The target is a fructokinase from Bermanella, or possibly one domain of it. Its binding site is a surface of strands and adjoining loops, where hydrophobic side chains lie among polar groups and a lysine. The binder is a 64-residue minibinder that meets this surface with two helices.

Target sequence: MQEQANYNEKRQFVRKTLYTQVTLFEQNSMTCLGLMADYSEGGLMLSSYQPLEIEKEYDVLMMDLPNNIGRKRIGHIKIKSVWCKQISNTQYGVGFMLISSDKSAQSMFASYDAEYYALLKKHPNESTDKFT

Starting binder sequence: MSREEKEILSMAAMEFLSKDIDLSRESFRELFGYVNELNRSEESTLREAAEELKRFAEEIKRRQ

Here is the predicted structure of the unmutated complex.
Amino acid sequence: MQEQANYNEKRQFVRKTLYTQVTLFEQNSMTCLGLMADYSEGGLMLSSYQPLEIEKEYDVLMMDLPNNIGRKRIGHIKIKSVWCKQISNTQYGVGFMLISSDKSAQSMFASYDAEYYALLKKHPNESTDKFT
Amino acid sequence: MSREEKEILSMAAMEFLSKDIDLSRESFRELFGYVNELNRSEESTLREAAEELKRFAEEIKRRQ
């Protein structure tokens, strides 16, 4: 959200995979929206079970359980849907712009970054050198 | 249920997921589809919903 991903197309945001299951819930209803499939500096993609309206803002709880220790984390984010595409009979991909995040969510994203870059060192992706 | 109670139920479902890292995406969808139904119920207590969730989660795991 704060990243100015706009002054060079070669600076496009990098989609990062997750090694922890992260589930998103609408804050008011606690309706599960789905699983975070990937994320980037200014957004995220969700694997959802139904289509979501485009250009709608959501107040969302992110919940995860890191594998080794049953330490639950909850972060609060505000996101805005940008696109929605059906990707299977039962699954929709929904792209979101990240509007804001609380301290807990920022900490969670930082830990996901640490995991992603640690694994990237072990298994560098040649296509990533395309600035993506 | 209150928002806080719904949050507790959703966390309980996350605990079931964490115990089975091979749980399929289909089973995940079934589990949280059911959580969404339980969270819509105005007449269930948290205890009743948690018991139903446990039974449902055990059934999902048995079918895998």

All structures and binding effects described here are computed, and would need experiments to confirm them. Each candidate makes replacements in the parent sequence, meaning the best binder so far, and is compared with it.

## Candidate 1: E15K and F28Q

Binder Glu15, on helix 1, forms a salt bridge with target Lys72, while Phe28, on helix 2, rests against target Thr23 and Leu35. After both replacements, the modelled interface is plausibly less stable. The binder cannot be placed reliably. Charge repulsion or lost aromatic packing could be responsible, but a double replacement cannot separate them.

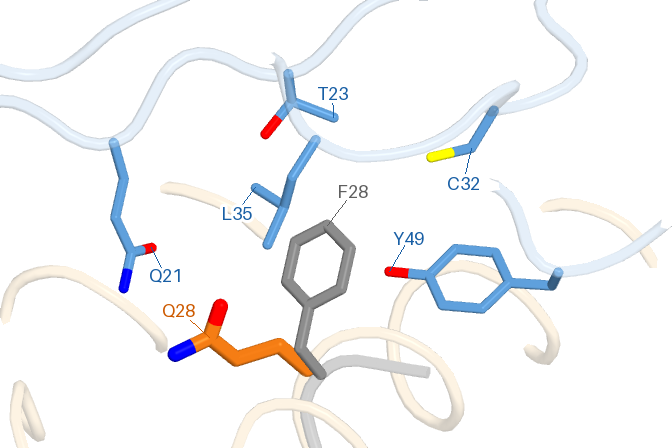
F28Q laid onto the parent's pose near target Gln21, Thr23 and Leu35, with the old side chain gray, the new one orange and target residues blue. Only one of the repeated predictions is pictured each time, with dashes for its possible hydrogen bonds; some don't hold up in repeat predictions, and the text doesn't count them.

## Candidate 2: M14W

Met14, on helix 1, lies against target Thr23, Met63, Asp64 and Leu65. One would expect the M14W variant to bind about as tightly as the parent sequence, which is retained. Tryptophan keeps those contacts, hydrogen bonds to Thr23 and reaches target Lys72, but binder Glu7 and Glu15 lose some packing. The gains and losses may cancel.

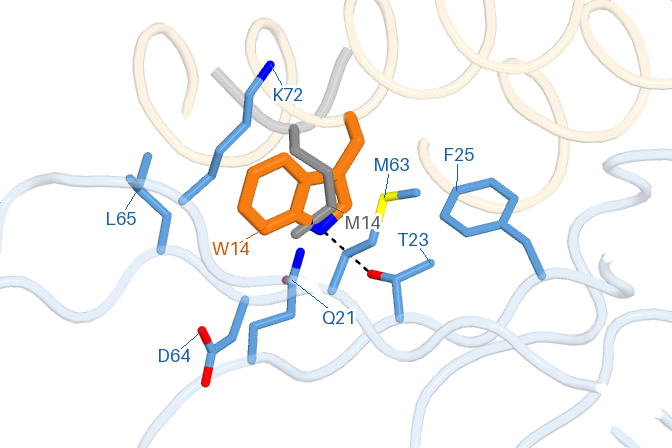
M14W among target Thr23, Met63, Asp64, Leu65 and Lys72.

## Candidate 3: E15R

This replacement reverses the charge of binder Glu15, the partner of target Lys72. The predicted result is a loss of binding relative to the parent sequence. No dependable bound arrangement emerges. A positive side chain beside a lysine is probably unfavorable, which could also apply to E15K.

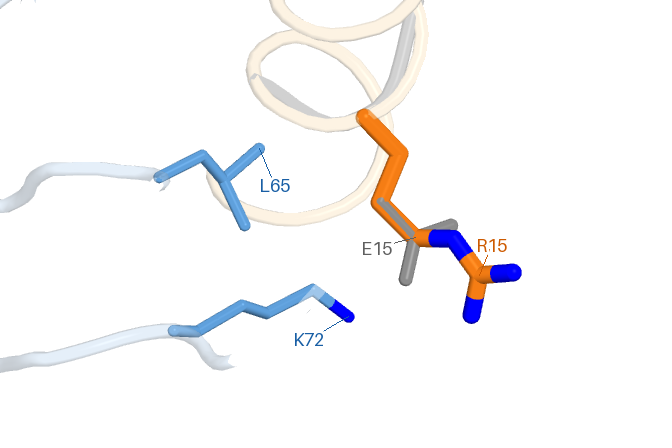
E15R laid onto the parent's pose, beside target Leu65 and Lys72.

## Candidate 4: L17F and N36Q

Leu17, on helix 1, only grazes target Gln21. Asn36, on helix 2, contacts target Thr31 and Cys32 and hydrogen bonds to the Cys32 backbone. Given both replacements, binding is expected to diminish. The binder's position becomes uncertain. Glutamine may be too long for the backbone bond, or phenylalanine may fit poorly at the edge of the site.

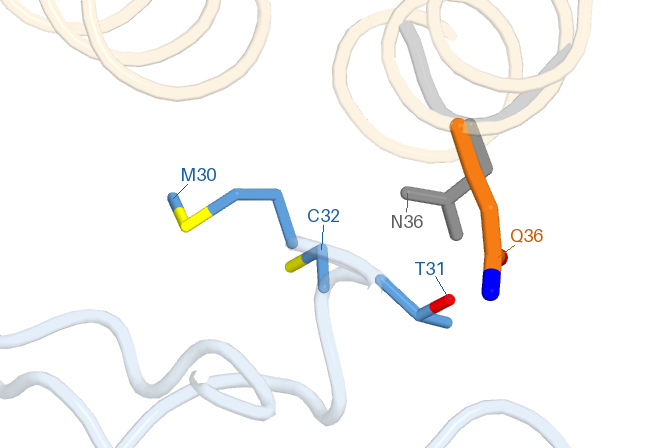
N36Q laid onto the parent's pose, near target Met30, Thr31 and Cys32.

## Candidate 5: L17Q

Here binder Leu17, with its marginal contact to target Gln21, changes alone. Judged against the parent sequence, L17Q confers diminished predicted binding. There is no reliable placement, and so faint an original contact does not explain the loss. Leucine might help the binder's own helices pack together.

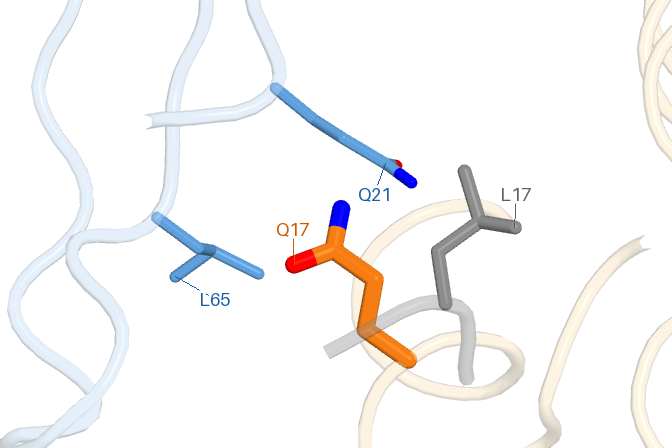
L17Q laid onto the parent's pose, near target Gln21 and Leu65.

## Candidate 6: F32W

Phe32, on helix 2, sits against target Phe25 and Cys32. What F32W does to computed binding is reduce it. The complex is no longer well defined. Since both side chains are aromatic, the likely difficulty is the size or shape of tryptophan's double ring.

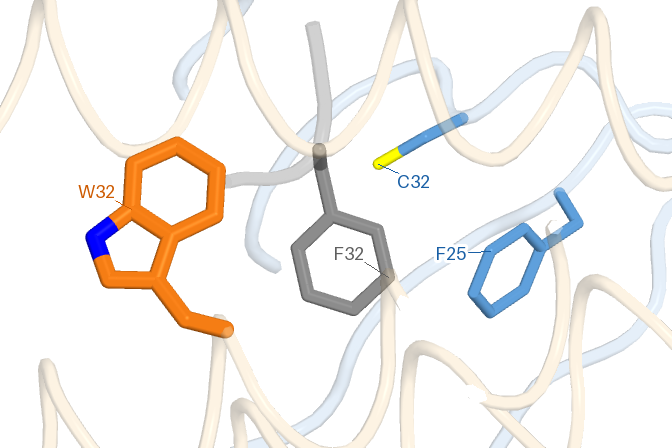
F32W laid onto the parent's pose, against target Phe25 and Cys32.

## Candidate 7: E15R and N39F

Binder Glu15 pairs with target Lys72, while Asn39, on helix 2, just brushes target Met30. With both replaced, the modelled interface is plausibly less stable. New contacts cannot be assigned with confidence. E15R is unfavorable alone and may account for this, so we learn only that N39F does not rescue it.

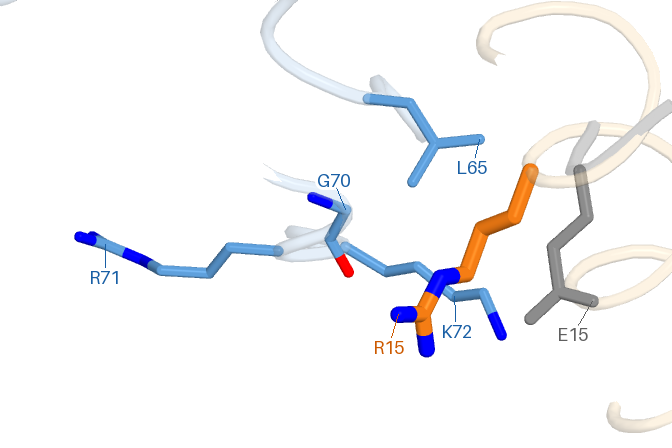
E15R laid onto the parent's pose, near target Leu65, Gly70, Arg71 and Lys72.

## Candidate 8: E7Q and R25W

Glu7, on helix 1, lies along target Met30, Met63 and Ile74, and Arg25, on helix 2, scarcely reaches target Leu35. One would expect this variant to bind more weakly than the parent sequence. Its placement is doubtful. Either the removal of charges or the bulk of tryptophan could be the cause.

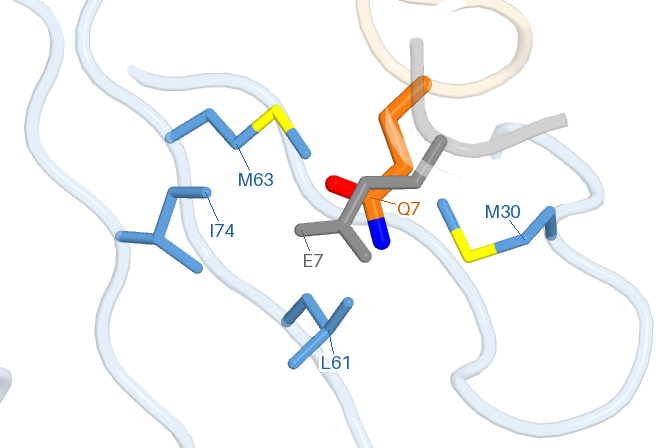
E7Q with target Met30, Leu61, Met63 and Ile74.

## Candidate 9: R3E

Arg3, early in helix 1, lightly touches target Gln27, Asn28, Met30 and Leu61. For R3E, the computed result is a loss of binding relative to the parent sequence. No clear binding mode appears, and the light original contacts offer little explanation. Perhaps a shorter, negative side chain suits this target loop poorly.

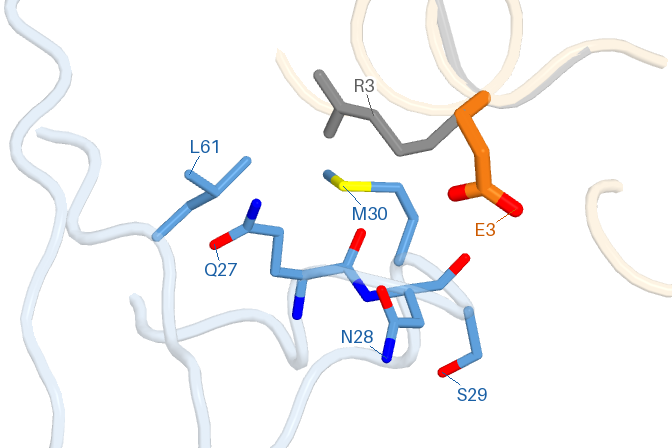
R3E laid onto the parent's pose, near target Gln27, Asn28, Met30 and Leu61.

## Candidate 10: M11V

Met11, on helix 1, contacts target Met63, Lys72 and Ile74. Given M11V, binding is expected to improve, and this candidate becomes the parent sequence.

Valine keeps Met63 and Lys72 but gives up Ile74, while binder Met14 gains contact with target Phe25. The smaller side chain may let the helix settle differently against the strands. Notice that binder Glu15 loses its salt bridge to Lys72. That bridge therefore seems dispensable, and the earlier charge reversals may have suffered mainly from repulsion.

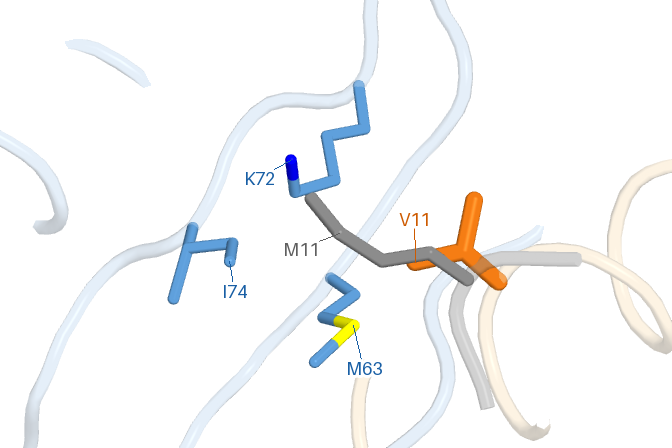
M11V with target Met63, Lys72 and Ile74.

## Candidate 11: G33A

Gly33, on helix 2, makes only glancing contact with target Tyr49. Judged against the new parent sequence, G33A confers diminished predicted binding. Alanine finds no consistent partner. Binder Arg25 loses a hydrogen bond to target Gln91, while binder Glu26 gains one to target Thr90, suggesting that the added methyl group nudges the helix.

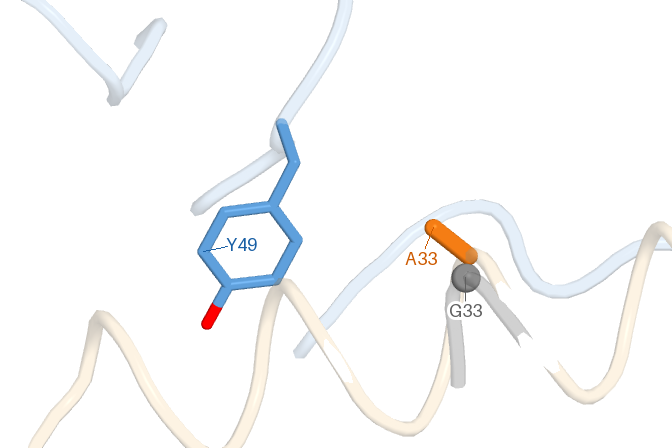
G33A beside target Tyr49.

## Candidate 12: R3Y and R29L

In the parent sequence, Arg3 now hydrogen bonds to the backbone of target Gln27, and Arg29, on helix 2, leans on target Tyr49. What the pair does to predicted binding is improve it, and both replacements are carried forward.

Tyr3 keeps the backbone bond and adds packing against target Asn28 and Met30. Leu29 nestles among target Gly34, Leu35, Ser47, Ser48, Tyr49 and Gln91. A ring may cover the loop well, and a compact nonpolar side chain is easier to bury than arginine, but neither replacement can be credited separately.

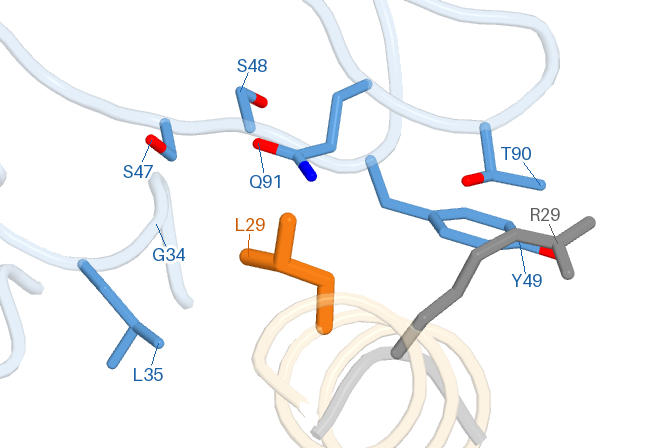
R29L among target Gly34, Leu35, Ser47, Ser48, Tyr49 and Gln91.

## Candidate 13: M14V and E26M

Binder Met14 now spans target Thr23, Phe25, Met63, Asp64 and Leu65, and Glu26, on helix 2, touches target Gln91. After these replacements, the modelled interface is plausibly far less stable. The binder has no trustworthy placement. Valine is probably too short to cover methionine's patch, although E26M may contribute.

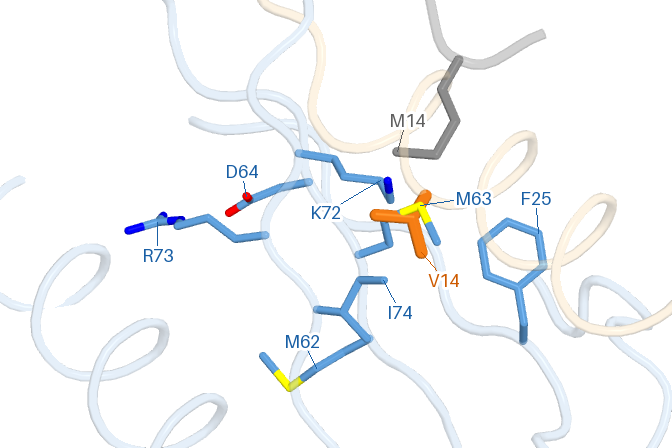
M14V laid onto the parent's pose, near target Phe25, Met63, Asp64 and Lys72.

## Candidate 14: F28Q

Binder Phe28 now rests against target Gln21 and Leu35. One would expect the F28Q variant to bind more tightly, and it becomes the parent sequence.

Glutamine keeps the Leu35 contact and hydrogen bonds to Gln21, which phenylalanine cannot do, so it may better match this partly polar spot. Binder Glu7, Leu17 and Phe32 also gain packing with target Met63, Gln21 and Leu35, respectively. Recall that candidate 1 contains the same replacement. Its loss could reflect either E15K or the different parent sequence.

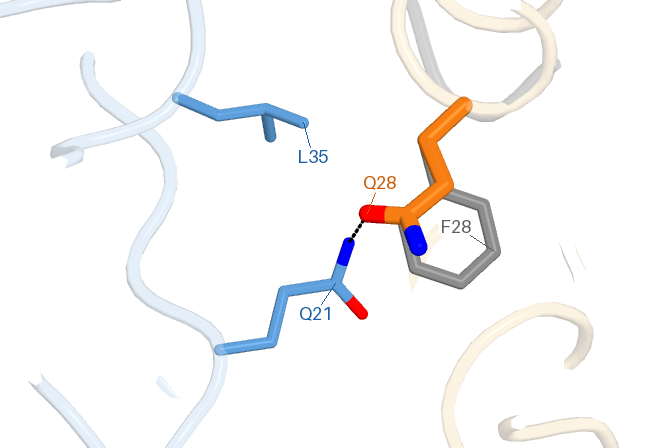
F28Q with target Gln21 and Leu35.

## Candidate 15: N36D

Binder Asn36 still contacts target Thr31 and Cys32, with a hydrogen bond to the Cys32 backbone. For N36D, the predicted result is a large loss of binding relative to the parent sequence. No convincing complex remains. Aspartate has nearly the same shape but is charged and lacks the amide's hydrogen bond donor, so that donor probably matters.

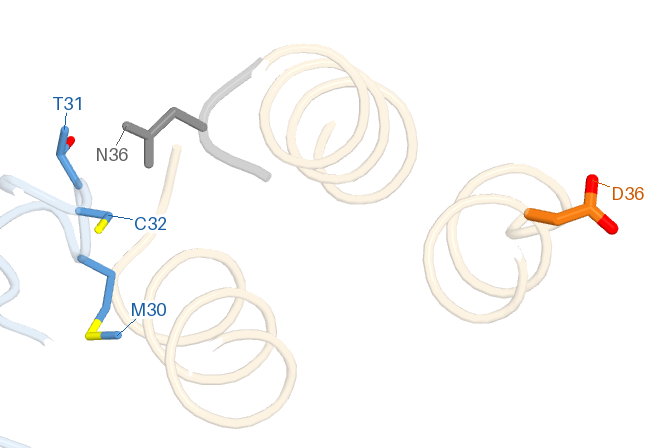
N36D laid onto the parent's pose, near target Met30, Thr31 and Cys32.

## Candidate 16: E26D

Binder Glu26 hydrogen bonds to target Gln91. Given E26D, binding is expected to be essentially unaltered, and the parent sequence stays. Aspartate bonds to both Thr90 and Gln91 of the target and lies against the latter. The added bond may bring little because it competes with water.

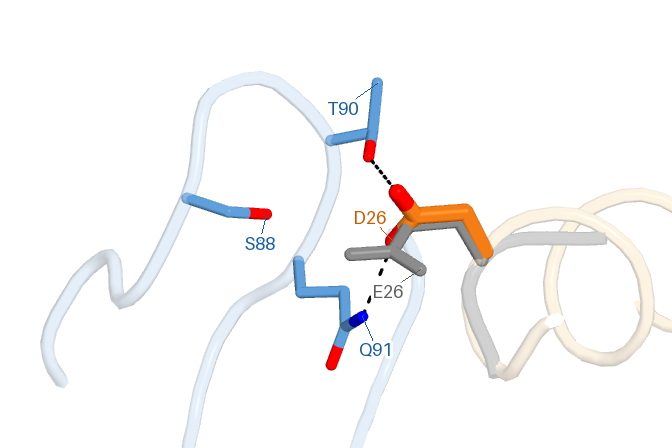
E26D with target Ser88, Thr90 and Gln91.

## Candidate 17: M14T

Binder Met14, which reaches from target Thr23 and Phe25 across to Met63, Asp64 and Leu65, is replaced alone. Judged against the parent sequence, M14T confers greatly diminished predicted binding. Threonine retains only Met63, and binder Glu7 loses both its Met63 contact and a salt bridge to target Lys72. Gains elsewhere do not compensate. Together with the tryptophan and valine candidates, this suggests that position 14 needs a large, mostly nonpolar side chain.

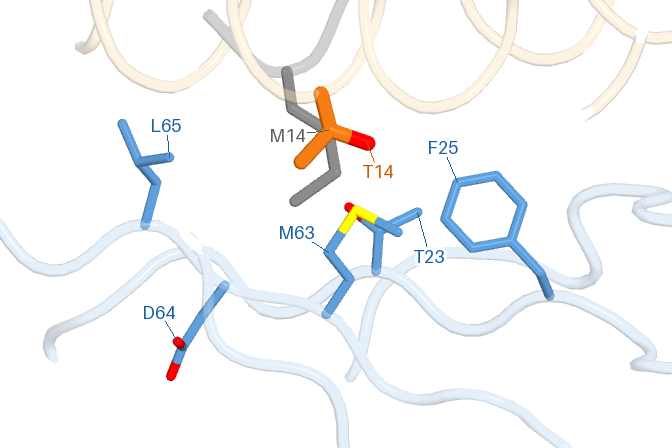
M14T among target Thr23, Phe25, Met63, Asp64 and Leu65.

## The resulting design

The best design overall is candidate 14, which carries R3Y, M11V, F28Q and R29L. It is predicted to bind far better than the starting design, and its interface is modelled with confidence.

Final binder sequence: MSYEEKEILSVAAMEFLSKDIDLSRESQLELFGYVNELNRSEESTLREAAEELKRFAEEIKRRQ

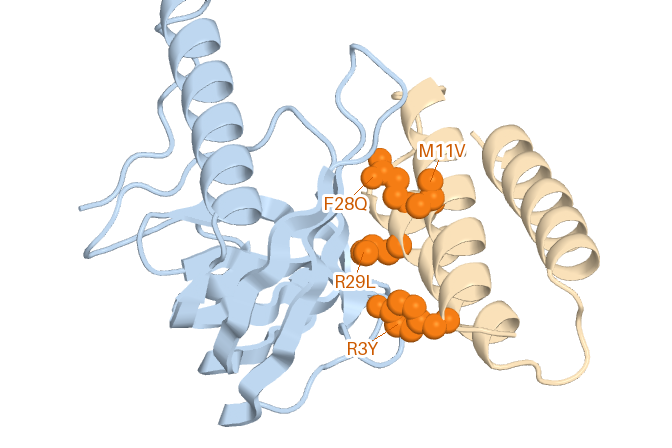
The final complex, with the target pale blue, the binder pale orange and side chains that differ from the start as orange spheres.

On helix 1, the predictions favor a long hydrophobic side chain at position 14, covering the target patch around Phe25 and Met63. They also favor compact valine at 11 and leucine at 17. Tyrosine at 3 fits the target's Gln27 to Met30 loop, though its benefit is seen only alongside leucine at 29.

On helix 2, they favor that leucine against the target strands, glutamine at 28 facing target Gln21, phenylalanine at 32 against target Phe25, and asparagine at 36 for the target Cys32 backbone. Either acidic residue serves at 26.

They disfavor positive charge at binder position 15, glutamate at 3, and added bulk at 32 or 33. Above all, they argue against shortening the side chain at 14 or exchanging the amide at 36 for an acid.